The binder covers a mostly helical surface of 50S ribosomal protein L17 from the Microgenomates group, where leucines lie among polar and charged side chains. It meets this surface with its second and third helices.

Target: MRHRVYGKKLGRNKNEREALFKSLVQLLILHGTIITSESKAKAIKGLVDKVINLAKDKNSQRLLQSYFTNGLLQERLVKEIIPKLNSRVSGYTTTVRIGVREGDRTTLVRMSLIGVEQLKPLKTK

Starting binder: DSEELDELVRMMREIYERARSAPDGSPEQFRLWALEAVDLYEEALILLAANNPDGSDEAEVRKIRRAQKYLDDIILLAVLHHHHHQ

Every structure here is modelled, and every verdict on binding is a prediction from those models, not a measurement. Each step changes the working design, the best so far, and is compared with it.

## Step 1

What happens with E42M and I46E in helix 2, plus P53K in the following loop?

Prediction: The variant ranks far lower, with no reliable placement on the target. Binder E42 had a salt bridge to target K40 and a hydrogen bond to Y6, which methionine cannot replace. The other two positions only grazed the target, so E42M is the likeliest cause.

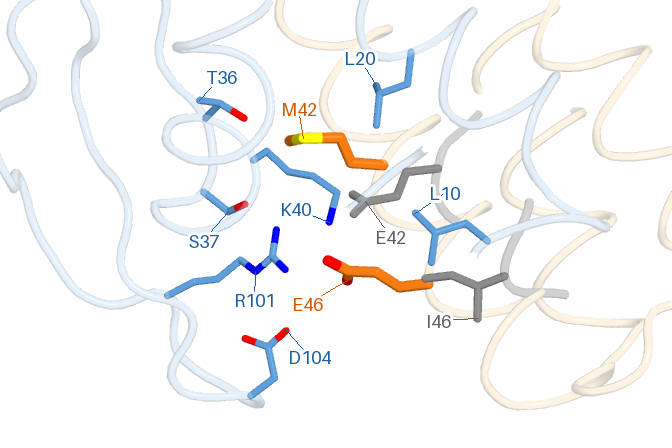
E42M and I46E near target L10, L20 and K40, with old side chains gray, new ones orange and target residues blue. Here and below, any dashes link polar atoms that lie close in one sampled model; the description keeps to bonds found in a majority of the models.

## Step 2

How do E28D in helix 2 and V61R and H82Y in helix 3 fare?

Prediction: Predicted affinity is higher. Where valine hardly reached target E16, binder R61 forms a salt bridge with it and hydrogen-bonds to N13. Binder Y82 keeps histidine's packing on target L30 and adds a hydrogen bond to target R76. Binder D28 makes no lasting contact. The credit cannot be divided, and all three changes enter the working design.

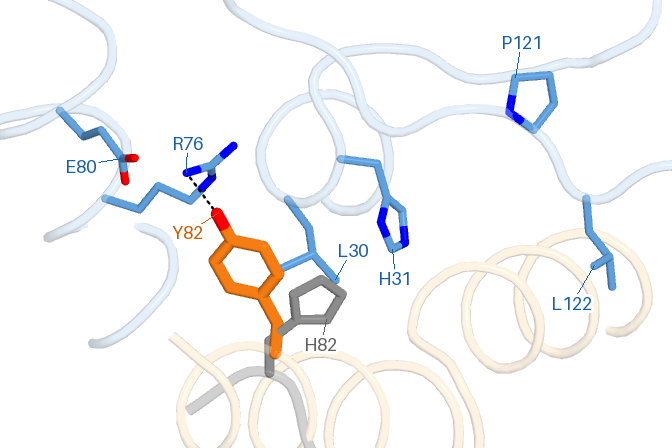
H82Y beside target L30, R76 and L122.

## Step 3

What about E42Y, the loop change G55D, and Q68Y in helix 3?

Prediction: This design ranks far lower. Binder Y42 still rests on target L20 and K40 but loses the salt bridge and the hydrogen bond to Y6, suggesting that packing cannot substitute for the acid. Binder D55 just brushes target R12, and Y68 meets A19 as glutamine did.

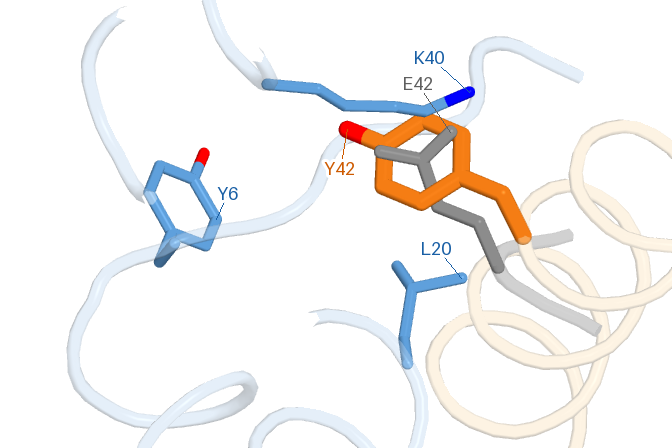
E42Y with target Y6, L20 and K40.

## Step 4

Suppose helix 2 takes N51I and helix 3 takes Q68R?

Prediction: The ranking falls sharply, and the binder finds no dependable pose. Binder N51 had no steady partner, while Q68 lay against target A19. A long, charged arginine may fit poorly there, though neither change is tested alone.

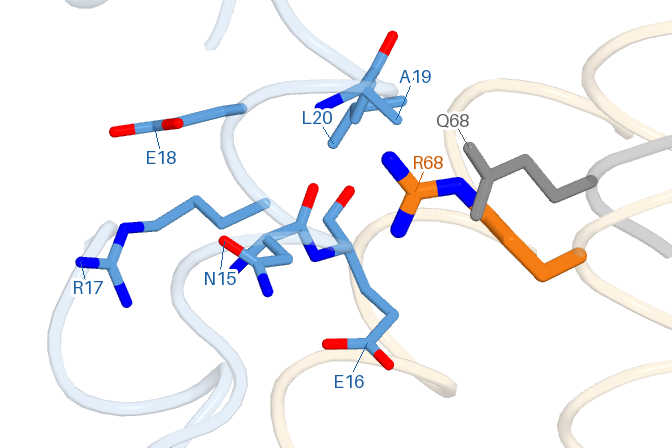
Q68R laid onto the earlier pose, near target E16 and A19.

## Step 5

Where do Y41R and A49G, both in helix 2, leave the design?

Prediction: It ranks lower. Binder R41 preserves tyrosine's packing on target E16 and L20 and its hydrogen bond to the E16 backbone. Glycine gives up alanine's contact with target L10, and binder L45 slips off L20. Thinner nonpolar packing and a floppier helix may both contribute.

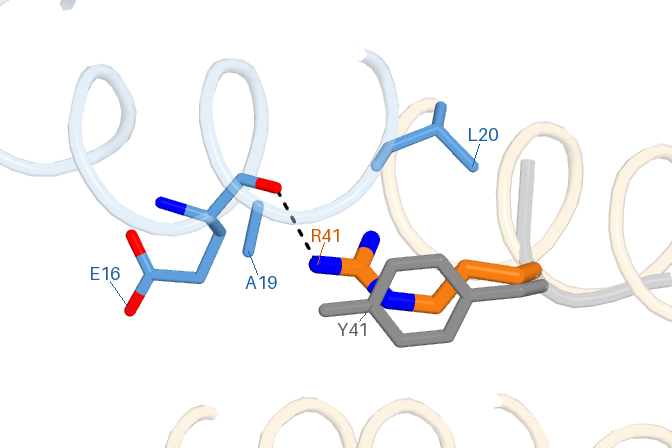
Y41R beside target E16, A19 and L20.

## Step 6

What do V38A and I46D do in helix 2?

Prediction: They lower predicted affinity. Binder V38 packed against target L24 and K40, whereas alanine scarcely reaches the nearby leucines. Binder D46 trades packing on target K9 and L10 for a salt bridge to R17, which apparently does not repay the lost nonpolar contact.

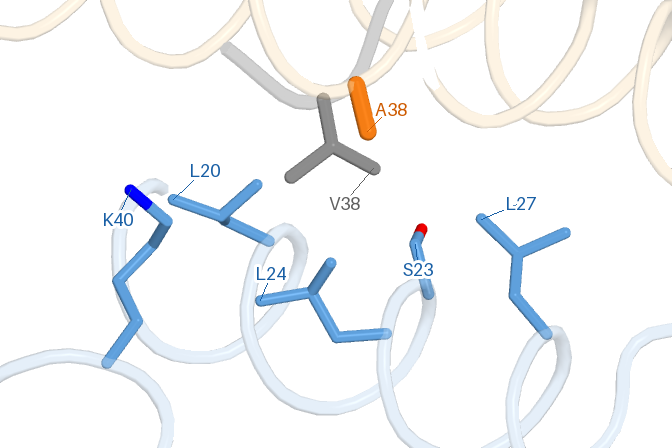
V38A among target L20, L24, L27 and K40.

## Step 7

How does Y41R fare alongside A78Q and L80N in helix 3?

Prediction: The combination ranks far lower. Binder R41 again keeps tyrosine's contacts, while Q78 and N80, at formerly marginal positions, hydrogen-bond to target H31 and N70. However, binder L35 leaves target L27 and binder L45 leaves L20. Leucine packing may matter more than the added bonds.

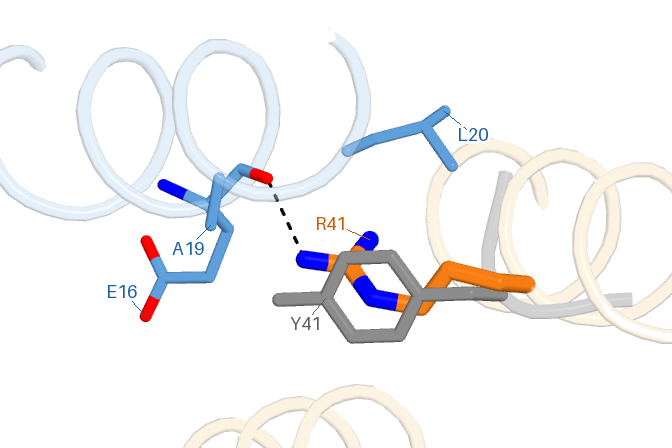
Y41R against target E16, A19 and L20.

## Step 8

And E42K in helix 2 with L71V in helix 3?

Prediction: Predicted affinity is much lower, with no trustworthy pose. Lysine puts a positive charge where glutamate paired with target K40, so repulsion is plausible. Valine also shortens the side chain that lay on target S23.

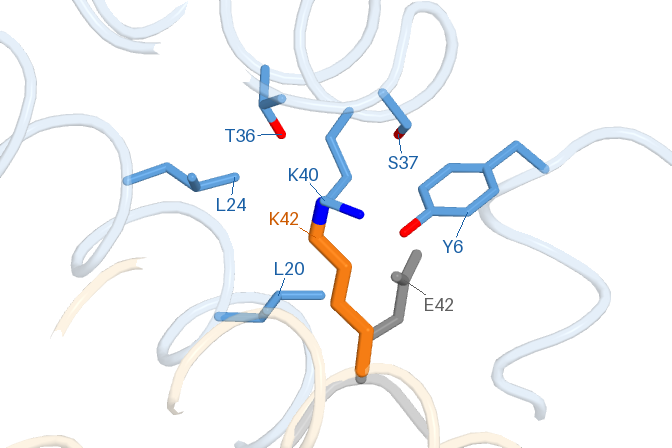
E42K laid onto the earlier pose, near target Y6, L20 and K40.

## Step 9

What follows from the aromatic pair R61W and I75F in helix 3?

Prediction: The design ranks far lower and has no convincing placement. Tryptophan cannot reproduce arginine's salt bridge to target E16, and phenylalanine may be too bulky where isoleucine fitted against target S23 and L27.

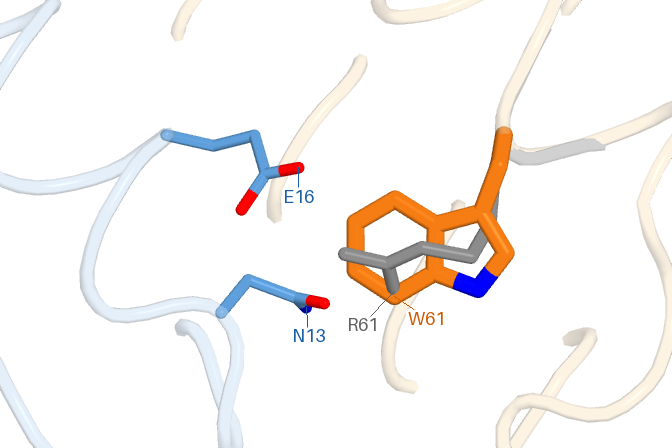
R61W laid onto the earlier pose, beside target N13 and E16.

## Step 10

How do A49H in helix 2 and L76E in helix 3 compare?

Prediction: They rank lower. Histidine loses alanine's packing on target L10 and only skims neighboring residues. Binder E76 stays on target N70 and adds a hydrogen bond, but binder L45 and V79 lose target L20 and L72, respectively. Again, a polar gain seems not to cover lost packing.

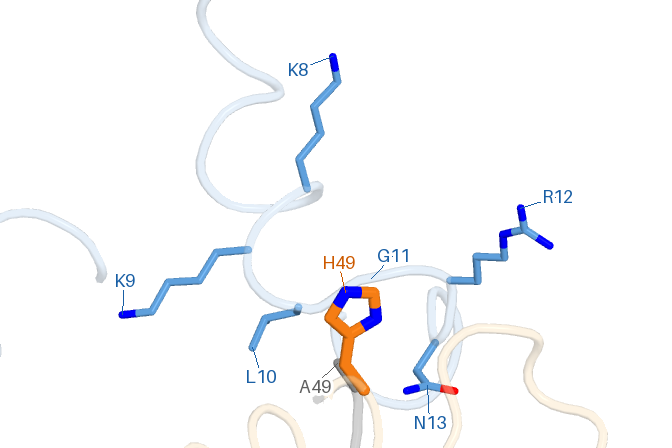
A49H near target K9, L10, R12 and N13.

## Step 11

What comes of L48Y in helix 2 with L76A and A78L in helix 3?

Prediction: Predicted affinity drops steeply. Tyrosine loosens leucine's contact with target N13, and alanine no longer reaches N70. Binder L78 gains packing on target L30, probably too little to offset these losses and binder L45's departure from L20.

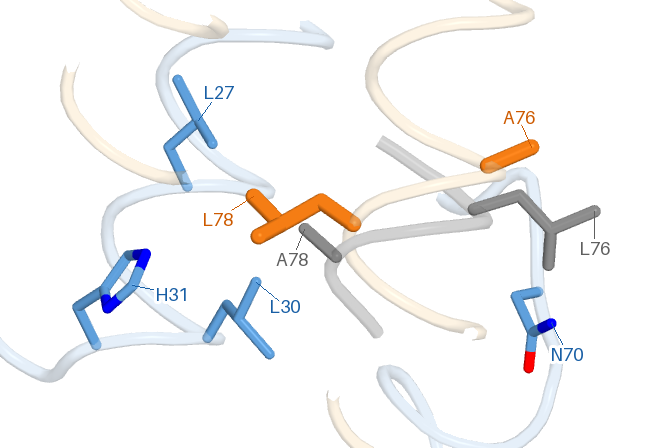
A78L and L76A with target L27, L30, H31 and N70.

## Step 12

What if helix 2 carries L45P and helix 3 carries I75A?

Prediction: The result ranks far lower, without a reliable pose. Binder L45 covered target E16 and L20, and I75 covered S23 and L27. Both replacements remove nonpolar bulk, and proline probably disrupts the helix.

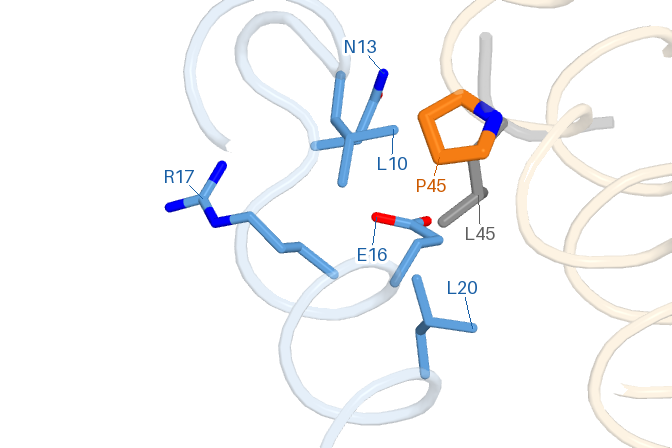
L45P laid onto the earlier pose, near target E16 and L20.

## Step 13

How about A49L in helix 2 and L76P in helix 3?

Prediction: The ranking is much lower, and the complex cannot be placed with confidence. Leucine may crowd the spot where alanine met target L10, while proline may bend the helix where binder L76 met target N70.

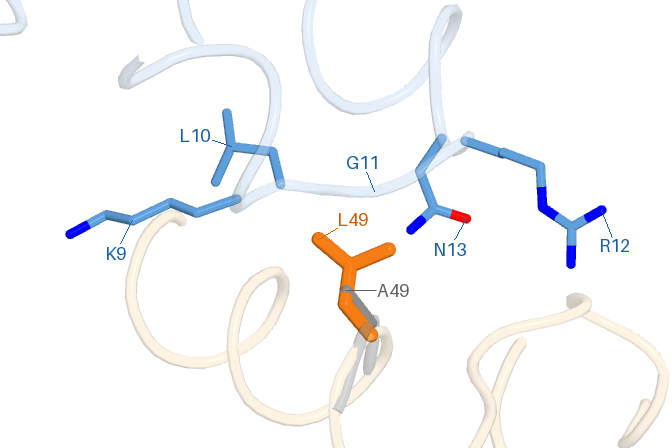
A49L laid onto the earlier pose, beside target K9, L10 and N13.

## Step 14

What is the effect of R31Q in helix 2 with V79R and Y82K in helix 3?

Prediction: Predicted affinity is far lower, with no settled pose. Binder R31 lay on target H31, V79 nestled among target L30, L72 and L73, and Y82 contacted target L30 and R76. Placing positive charges against those leucines and that arginine is probably costly.

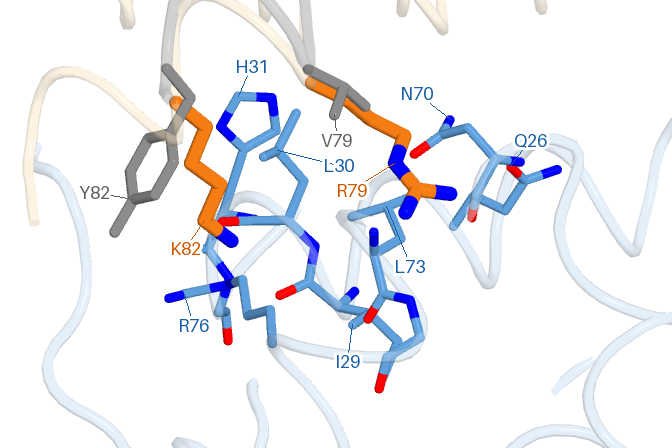
V79R and Y82K laid onto the earlier pose, near target L30, L73 and R76.

## Step 15

Where do R31V and L45I in helix 2 rank?

Prediction: They rank higher. Binder V31 still packs on target H31, and I45 on target E16 and L20. Binder D28 gains a hydrogen bond to target H31, while binder Y41 loses its bond to the E16 backbone. The branched side chains may fit more snugly, but the contacts do not clearly explain the gain. Both changes join the working design.

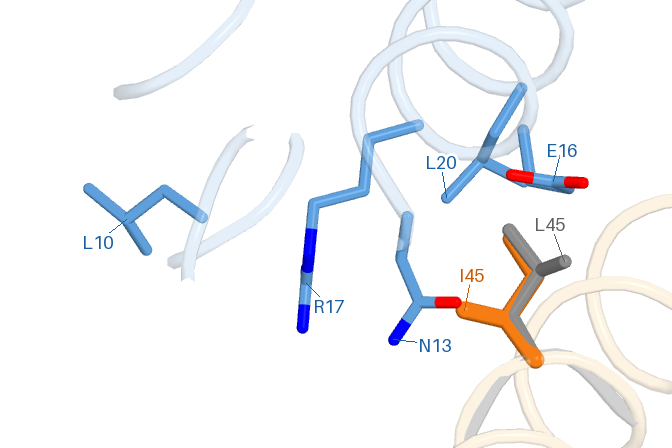
L45I with target L10, E16 and L20.

## Step 16

What do V31T and D39R in helix 2, plus Q86E at the tail, bring?

Prediction: The variant ranks far lower. Threonine keeps valine's contact with target H31, and binder position 86 had little contact to lose. Binder D39, however, formed salt bridges with target K40 and R101, and arginine loses them. That charge reversal is the likeliest cause.

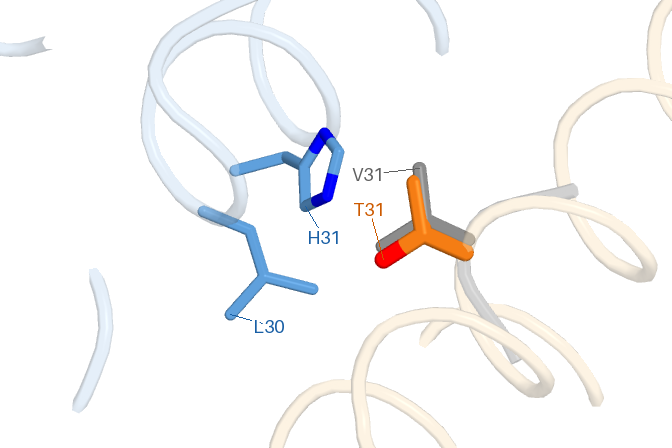
V31T beside target L30 and H31.

## Step 17

What happens with A78L and H83L in helix 3?

Prediction: Predicted affinity is lower. Binder L78 packs on target L30, which alanine only grazed, and L83 keeps histidine's contact with target L72 while adding L122 and T124. These added contacts do not explain the decline.

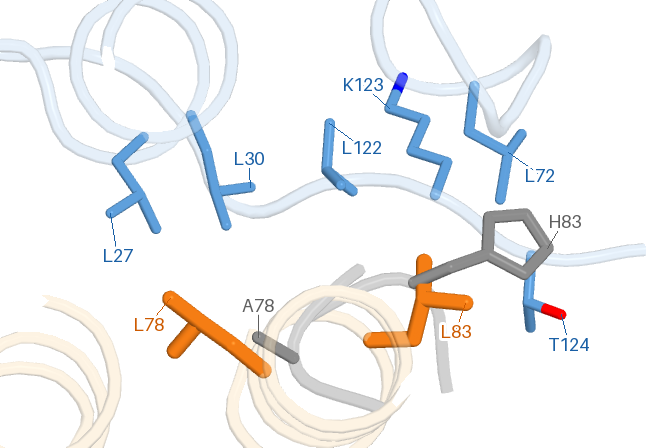
H83L and A78L near target L30, L72, L122 and T124.

## What the target wants

The best design comes from step 15. It carries E28D, R31V, L45I, V61R and H82Y, and its predicted affinity is far higher than the starting binder's, with a confidently modelled interface.

Final binder: DSEELDELVRMMREIYERARSAPDGSPDQFVLWALEAVDLYEEAIILLAANNPDGSDEAERRKIRRAQKYLDDIILLAVLHYHHHQ

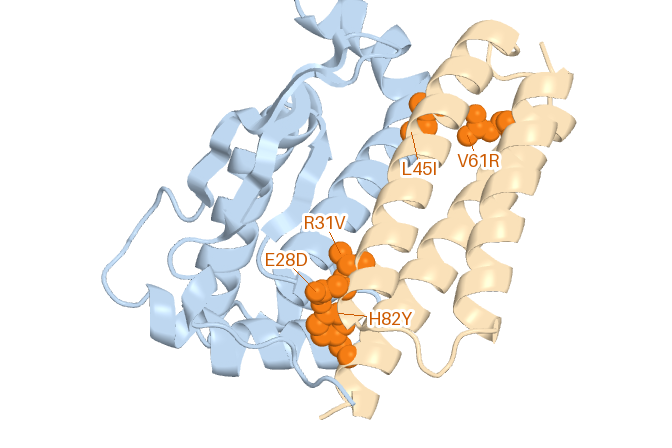
The final complex, target pale blue and binder pale orange, with side chains that differ from the start as orange spheres.

The predictions favor a nonpolar core with matched charges around it, though changes came in groups and individual roles remain inferences. On helix 2, binder V31 meets target H31, while A34, L35, V38, Y41 and I45 cover target L20, L24 and L27. On helix 3, binder I75, V79 and Y82 continue the packing across target L27, L30, L72 and L73. Medium aliphatic side chains suit most of this core, with tyrosines at 41 and 82.

The favored charges are acids at binder 39 and 42, facing target K40 and, for 39, R101, and arginine at binder 61, facing target E16. Alanine at binder 49 and leucine at binder 76 are best retained.

The models argue against removing or reversing those charges, putting proline or glycine in the helices, shrinking core side chains, or pushing charge into the leucine patch. Extra hydrogen bonds or bulk at the edges bring no predicted gain in designs that sacrifice core packing.